Review of a helix-and-strand minibinder against a Nocardiaceae ester cyclase

The target is an ester cyclase from Nocardiaceae, and the sequence shown may be one domain of it. The binder is an 80-residue minibinder.

Target sequence: MLSQSLWPIESCGSTGGCGNRIADHDRCCGSRVGNLETPPPEGDSALDLFRSAYADPVIINDTPFTCAQLVDRARATHKAFADLEMEVVDRIDAGDKAAVAFRQSGKHVAALPMPGAVEPSGHVVSGIGMDIFTIVDDRIARIWVVSELLSQLVRG

Starting binder sequence: GLIDIIVEGTPEEAFRVLEEEVAKVVKDKDLQERLKNYKRDFIFLQVGATLKFKLEDKNGRIYRFKIKRLAENKFRIEVA

Backbone model:
Amino acid sequence: MLSQSLWPIESCGSTGGCGNRIADHDRCCGSRVGNLETPPPEGDSALDLFRSAYADPVIINDTPFTCAQLVDRARATHKAFADLEMEVVDRIDAGDKAAVAFRQSGKHVAALPMPGAVEPSGHVVSGIGMDIFTIVDDRIARIWVVSELLSQLVRG
Amino acid sequence: GLIDIIVEGTPEEAFRVLEEEVAKVVKDKDLQERLKNYKRDFIFLQVGATLKFKLEDKNGRIYRFKIKRLAENKFRIEVA
């Protein structure tokens, strides 16, 4: 499931606010695994993979996200869990839309880099979720998503 | 299980091997076509992660798929 690599980023929101900025560059310098912080010129990057499957930007729960942001979110999610597992439990395909019900689980080993993230428990967490995808020109252009697993990882 | 193999190859090559192995043991062509709906999930599966799904044939038999990406170009594929 593409959402296994990309957690819904519905989070948090952000309203309110206003433009404060938090462009926190220091968080991205922590990892060199995969070392995909810059796009390779020849296109074997994670960014090129995401652009082959997603619109740039893609709309997730009414918020636009660039493919570069999706790469960062996928890396953060992969780092937060050991033994990540996704099971598609039901799926309906109808033209340019697909609906997917899924279970996800993983051992929670690092906090997600977002406001309100809870400390890692070191235990397996699991939950169900659902996606509705809209596909345009063979790319996912819109996602509606809810995920119980991600909701457990952020305070309120 | 019906299939339990390790495939070394790119994600695209490994998915093609999965399709070929399924076609040998499951003759339901609609099931074979629905398997393609999981190609994107297969290709995006991160190293160390597991993808599971099921497909049902015209007679109501359920085939359970479990794919683990062991390394960048190495997959374990199980169908039961």

The structures here are predicted, not measured, and so is every effect on binding: each is a computer's judgment of the interface in a modelled complex. Whether any of these designs binds in reality is unknown.

The site has three parts. The first is a mostly nonpolar patch on the target, formed by L2, L49, F50 and A53, where F44 of the binder's second helix sits. The second is an exposed edge of the target, residues 84 to 88, which pairs backbone to backbone with T50 and K52 on the binder's second strand. K52 also forms a salt bridge with the target's E85. The third is a polar area around the target's R91, D93 and D138, which faces N37, Y38, R40 and D41 on the same binder helix. Between the patch and the edge, the binder's Q46 lies against the target's H78. Each mutant below is compared with the parent, meaning the best design at that point.

1. The first mutant carries E12Y. It seems that this mutant binds the target more strongly than the parent, as far as the prediction goes, and it becomes the new parent. E12, on the binder's first helix, has no steady contact with the target. Y12 just reaches the target's L49, and the whole pose shifts. An aromatic ring probably suits a leucine neighbor better than a charged acid does, though so light a contact explains only part of the gain.

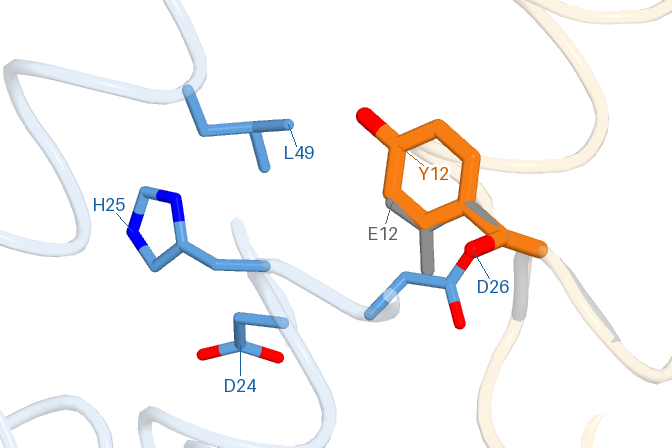
E12Y with the old binder laid onto the new pose, near the target's D24, H25, D26 and L49; the old side chain is gray, the new one orange and the target's residues blue. These views use one predicted model apiece and draw its polar contacts as dashes; the text goes by what most predictions agree on, which may be fewer bonds.

2. The next mutant combines Q46L + F53W. With these substitutions, the target is predicted to be bound better than by the parent, and the mutant is carried forward. Q46, in a binder loop, lies against the target's H78; L46 covers both T77 and H78. On strand 2, residue 53 only grazes the target's V88 before and after. Y12 now rests firmly on L49. The broader nonpolar contact at 46 may help, but the two substitutions are not separated.

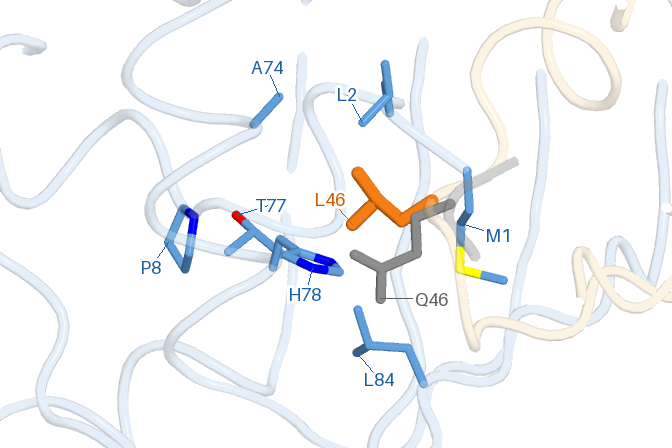
Q46L beside the target's A74, T77, H78 and L84, with M1, L2 and P8 also drawn.

3. This mutant pairs F44Y + K52Y. Once both are introduced, the binder becomes a much weaker binder by prediction, and the parent stays. In the parent, F44 fills the patch of L2, L49, F50, A53 and Y54, while K52 bridges to E85 and pairs with the target's edge strand. The model settles on no reliable arrangement for the mutant, so its new contacts cannot be read. Losing the lysine's positive charge beside E85 is a likely cost, but the share of each substitution is unknown.

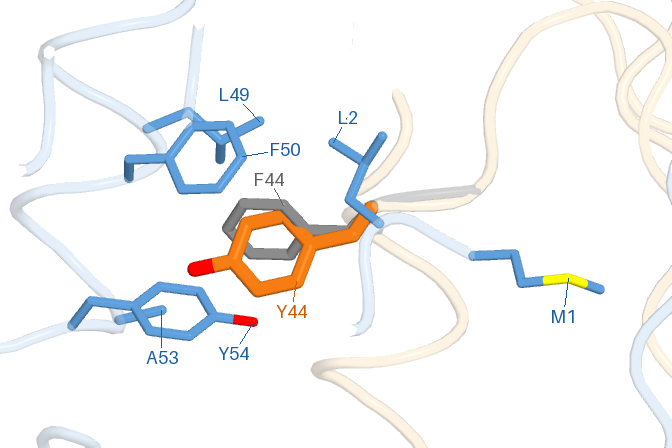
F44Y laid onto the earlier design's pose, near the target's M1, L2, L49, F50, A53 and Y54.

4. Here D41S + F44Y are made together on helix 2. Relative to the parent, they make the predicted interaction with the target much weaker, and the parent is kept. D41 only grazes the target's M1 and V88, and S41 has no steady contact. Y44 keeps L49 and A53 and gains a hydrogen bond to S52, but leaves L2, F50 and Y54. The pose moves, and Y12 and I43 lose L49 while N37 loses its hydrogen bond to D93. A polar hydroxyl probably fits this nonpolar patch poorly, though D41S may contribute.

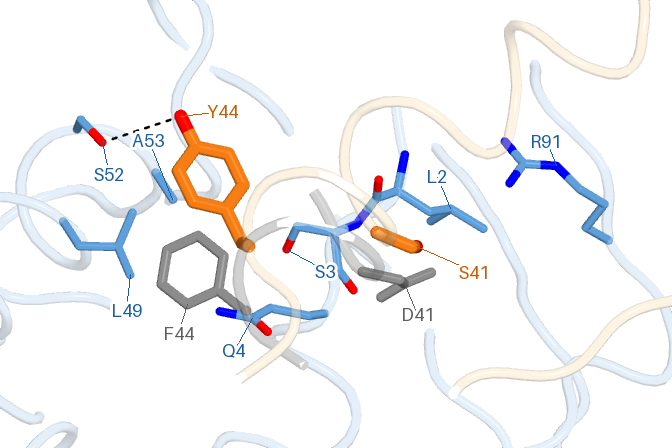
D41S and F44Y with the target's L2, S3, Q4, L49, S52, A53 and R91.

5. This mutant carries R40F alone. The substitution is predicted to weaken binding to the target, so the parent remains. In the parent, R40 on helix 2 lightly touches the target's A53 and I140. F40 rests on both and adds C28, while the pose shifts. On contacts alone this looks like an improvement, so the contacts do not explain the loss.

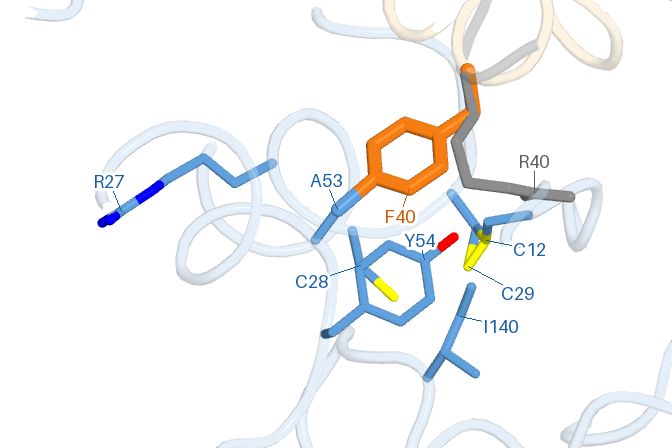
R40F with the old binder laid onto the new pose, near the target's C12, R27, C28, C29, A53, Y54 and I140.

6. The substitutions here are Y38F + F44M. Engagement of the target is predicted to wane, and the parent is not replaced. Y38 lies against the target's V88 and R91; F38 keeps only V88. M44 holds L49, F50, A53 and Y54 but gives up L2. Elsewhere, Y12 gains a hydrogen bond to S52 and L46 loses H78. The lost contacts fit a weaker interface, but they do not show which substitution matters more.

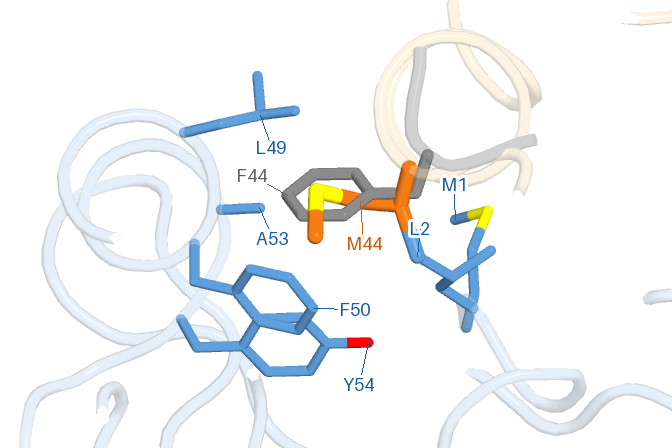
F44M among the target's M1, L2, L49, F50, A53 and Y54.

7. This mutant joins Y12F + F44Y. It seems, from the prediction, that it binds the target much less strongly than the parent, which stays in place. F12 leaves L49 for the target's L36, T38 and P40. Y44 again keeps L49 and A53, bonds to S52 and loses L2, F50 and Y54. The pose shifts, and N37 no longer bonds to D93. As before, a hydroxyl in a nonpolar patch is a plausible cost, with the change at 12 a possible partner in it.

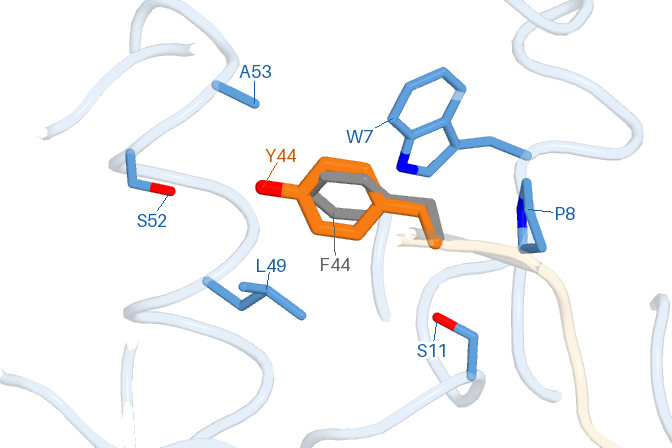
F44Y with the old binder laid onto the new pose, near the target's W7, P8, S11, L49, S52 and A53.

8. The neighboring substitutions F44L + L45M come next. With them, the target is predicted to be bound better than by the parent, and this mutant becomes the new parent. L44 keeps L49, F50 and Y54 but drops L2 and A53. L45 sits on the target's M1, whereas M45 merely grazes L2. I43 loses L49. In exchange, Y12 bonds to S52, L46 reaches A74, and R40 forms a salt bridge with D138. That new pairing of opposite charges may account for some of the gain; the two substitutions cannot be credited separately.

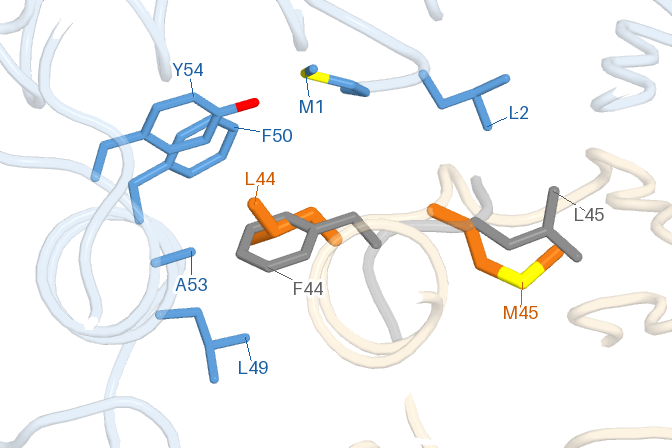
F44L and L45M with the target's M1, L2, L49, F50, A53 and Y54.

9. This mutant combines L46M + K52N. Once they are introduced, the binder becomes a far weaker binder by prediction, and the parent stands. L46 covers A74, T77 and H78; M46 loses T77. N52 still pairs with the target's edge strand and hydrogen-bonds to E85, but an uncharged side chain cannot keep the salt bridge. That loss is a reasonable suspect, with the change at 46 as a possible contributor.

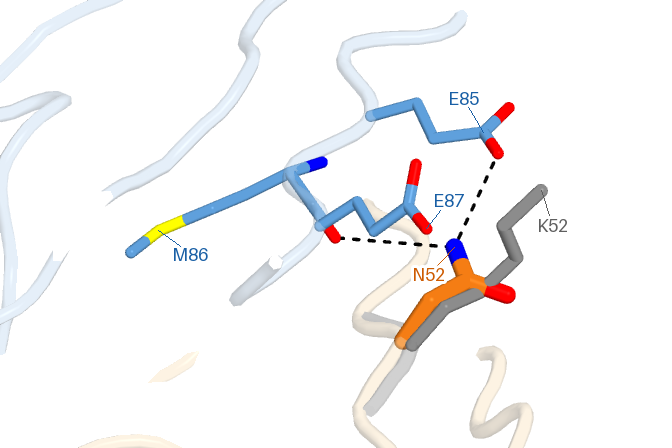
K52N beside the target's E85, M86 and E87.

10. Here L46M is joined by K52A. Relative to the parent, the pair makes the predicted interaction with the target much weaker, so the parent does not change. M46 trades T77 for R75 while keeping A74 and H78. A52 keeps the strand pairing and E87 but loses E85 altogether, and A49 comes away from L84. The missing positive charge is again a likely cost, though L46M is present here too.

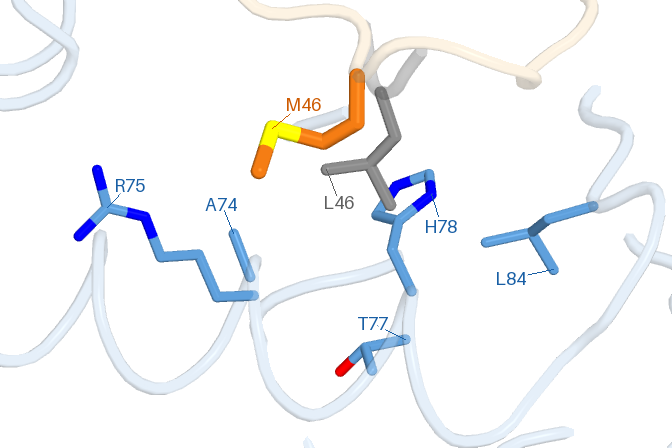
L46M near the target's A74, R75, T77, H78 and L84.

11. The substitutions are Y12W + R40N. Together they are predicted to weaken binding to the target, and the parent is retained. Y12 rests on P39, P40 and L49 and bonds to S52. W12 keeps P40 and L49, adds E42 and bonds to the backbone of P40, but loses S52. R40 has a salt bridge with D138 and contacts with L36, A53 and I140; N40 holds nothing steadily. The loss of arginine's charge is the simpler explanation, but tryptophan's part is untested.

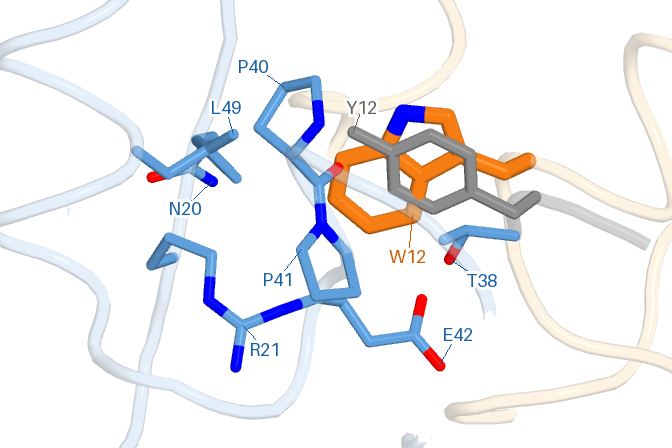
Y12W with the target's N20, R21, T38, P40, P41, E42 and L49.

12. This mutant carries R40Y + L51F. Engagement of the target is predicted to wane, and the parent holds. Y40 touches S52 and A53 but cannot replace the salt bridge to D138. On strand 2, F51 keeps M86 and adds V88. K39 loses its contact and hydrogen bond with L36. The added strand contact does not offset the other losses, among which the missing charge at 40 is a plausible factor.

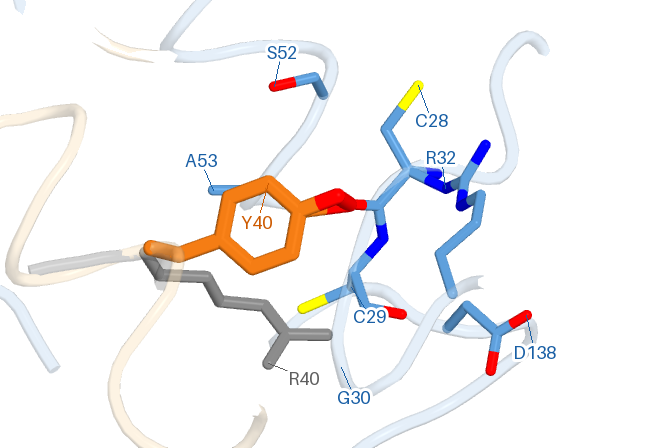
R40Y near the target's C28, C29, G30, R32, S52, A53 and D138.

13. A71G is made alone, on the binder's third strand. It seems that this mutant binds the target about as strongly as the parent, by prediction, and the parent is kept. Neither A71 nor G71 has a steady contact with the target. A small change away from the interface would be expected to matter little.

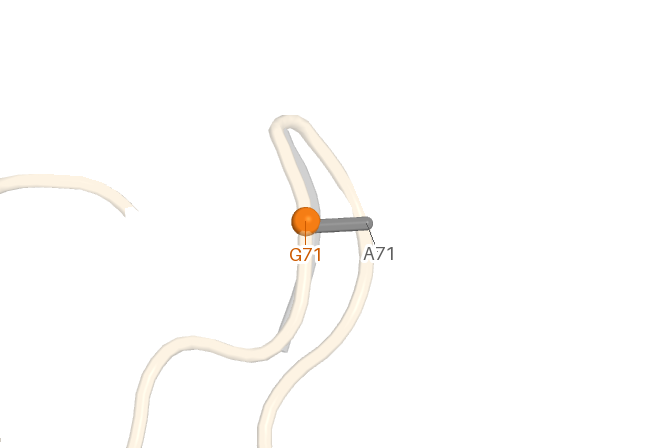
A71G on the binder, with no target residue close enough to be drawn.

14. R40L is also made alone. With it, the target is predicted to be bound much worse than by the parent, which therefore stays. L40 keeps only A53, losing L36, I140 and the bonds to D138. The pose shifts, and Y12 loses P39, P40 and S52. A leucine cannot pair with the acidic D138, which probably explains part of the drop.

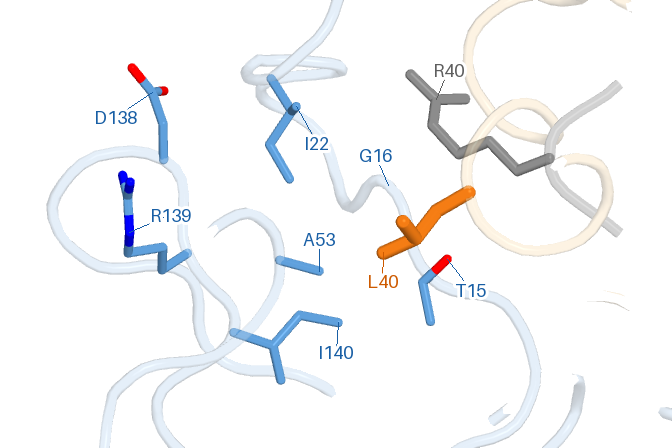
R40L with the target's T15, G16, I22, A53, D138, R139 and I140.

15. A49M enlarges a side chain on strand 2. Once it is introduced, the binder is predicted to become neither tighter nor weaker, and the parent is unchanged. A49 touches the target's L84; M49 touches L84 and M86. The extra nonpolar contact brings no predicted benefit, and the contacts do not say why.

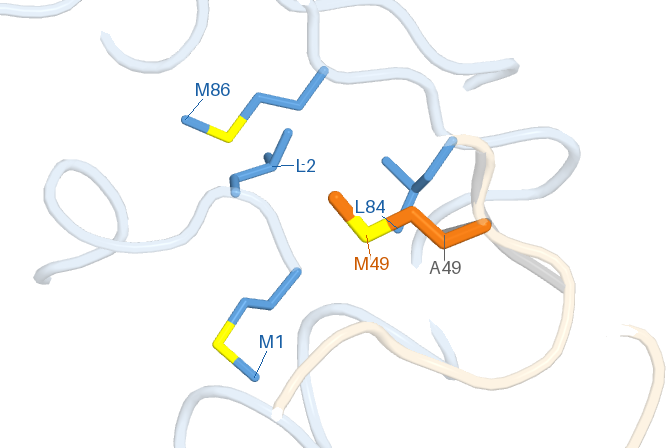
A49M beside the target's M1, L2, L84 and M86.

16. L46E is tested by itself. Relative to the parent, it makes the predicted interaction with the target weaker, and the parent remains. E46 keeps H78 but gives up A74 and T77. A charged acid is probably a poor substitute for a nonpolar side chain that covers all three.

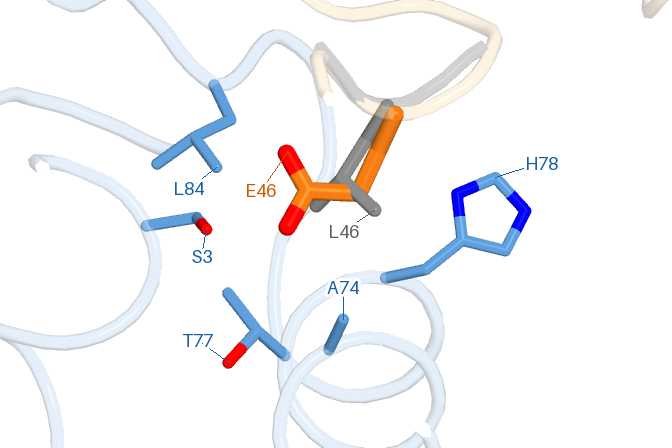
L46E near the target's S3, A74, T77, H78 and L84.

17. This mutant pairs Y12L + G48R. The two are predicted to weaken binding to the target greatly, and the parent is not displaced. L12 has no steady contact, so P39, P40, L49 and S52 are all given up. R48 gains the backbone of M1 along with L84 and M86. The pose shifts, and both K39 and R40 lose L36. Leucine lacks the hydroxyl that bonds to S52, a likely cost, but G48R may also disturb the fit.

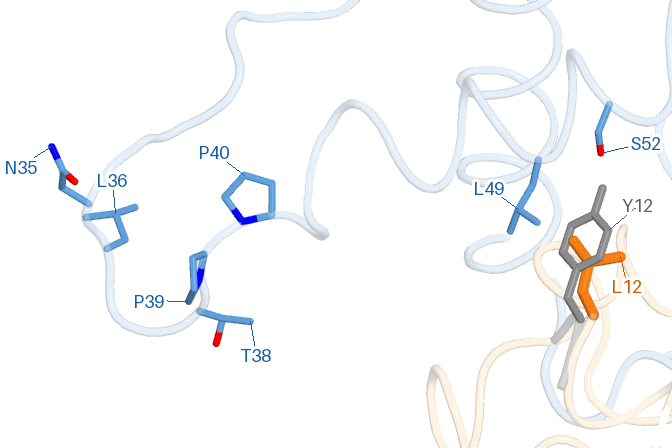
Y12L with the target's N35, L36, T38, P39, P40, L49 and S52.

The best design overall is the F44L + L45M mutant, which also carries E12Y, Q46L and F53W. It is predicted to bind far more strongly than the starting design, through a confidently modelled interface.

Final binder sequence: GLIDIIVEGTPYEAFRVLEEEVAKVVKDKDLQERLKNYKRDFILMLVGATLKWKLEDKNGRIYRFKIKRLAENKFRIEVA

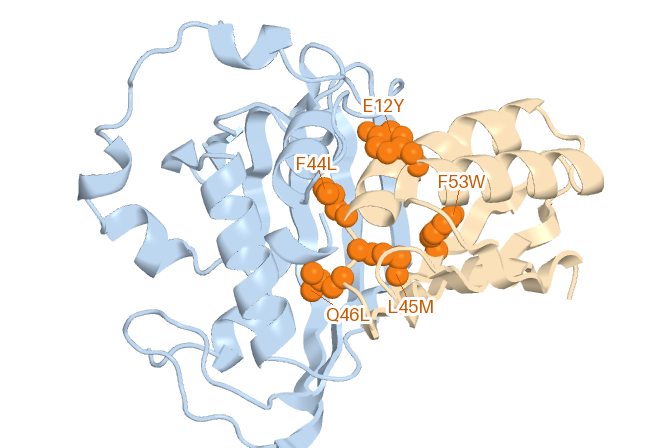
The whole final complex, with the target pale blue, the binder pale orange and the side chains that differ from the start shown as orange spheres.

What this target wants from a binder

The predictions favor a nonpolar side chain at binder position 44, against the target's L49, F50 and Y54. Leucine is in the best design. Tyrosine accompanies a large loss each time it appears, and methionine a plain one, but always alongside another substitution. At 46, leucine over A74, T77 and H78 is favored; glutamate alone is worse, and methionine has been tried only together with changes at K52.

Two positive charges appear to carry much of the polar interface. The predictions favor arginine at 40, facing D138: phenylalanine and leucine are each worse alone, and asparagine and tyrosine are worse in pairs. They also favor lysine at 52, facing E85, since every mutant that replaces it falls far behind, though never with that change alone. Strand pairing through T50 and K52 is worth preserving, but it does not rescue the mutants that lose the lysine.

At 12, tyrosine is favored over the original glutamate, and in the best design it reaches P39, P40, L49 and S52. Phenylalanine, tryptophan and leucine there all come with losses, each in a pair. Position 49 tolerates a larger nonpolar side chain without gain, and position 71 offers little leverage. The predictions advise against putting polar groups into the nonpolar patch, removing the charges that face D138 and E85, or assuming that more contacts mean tighter binding.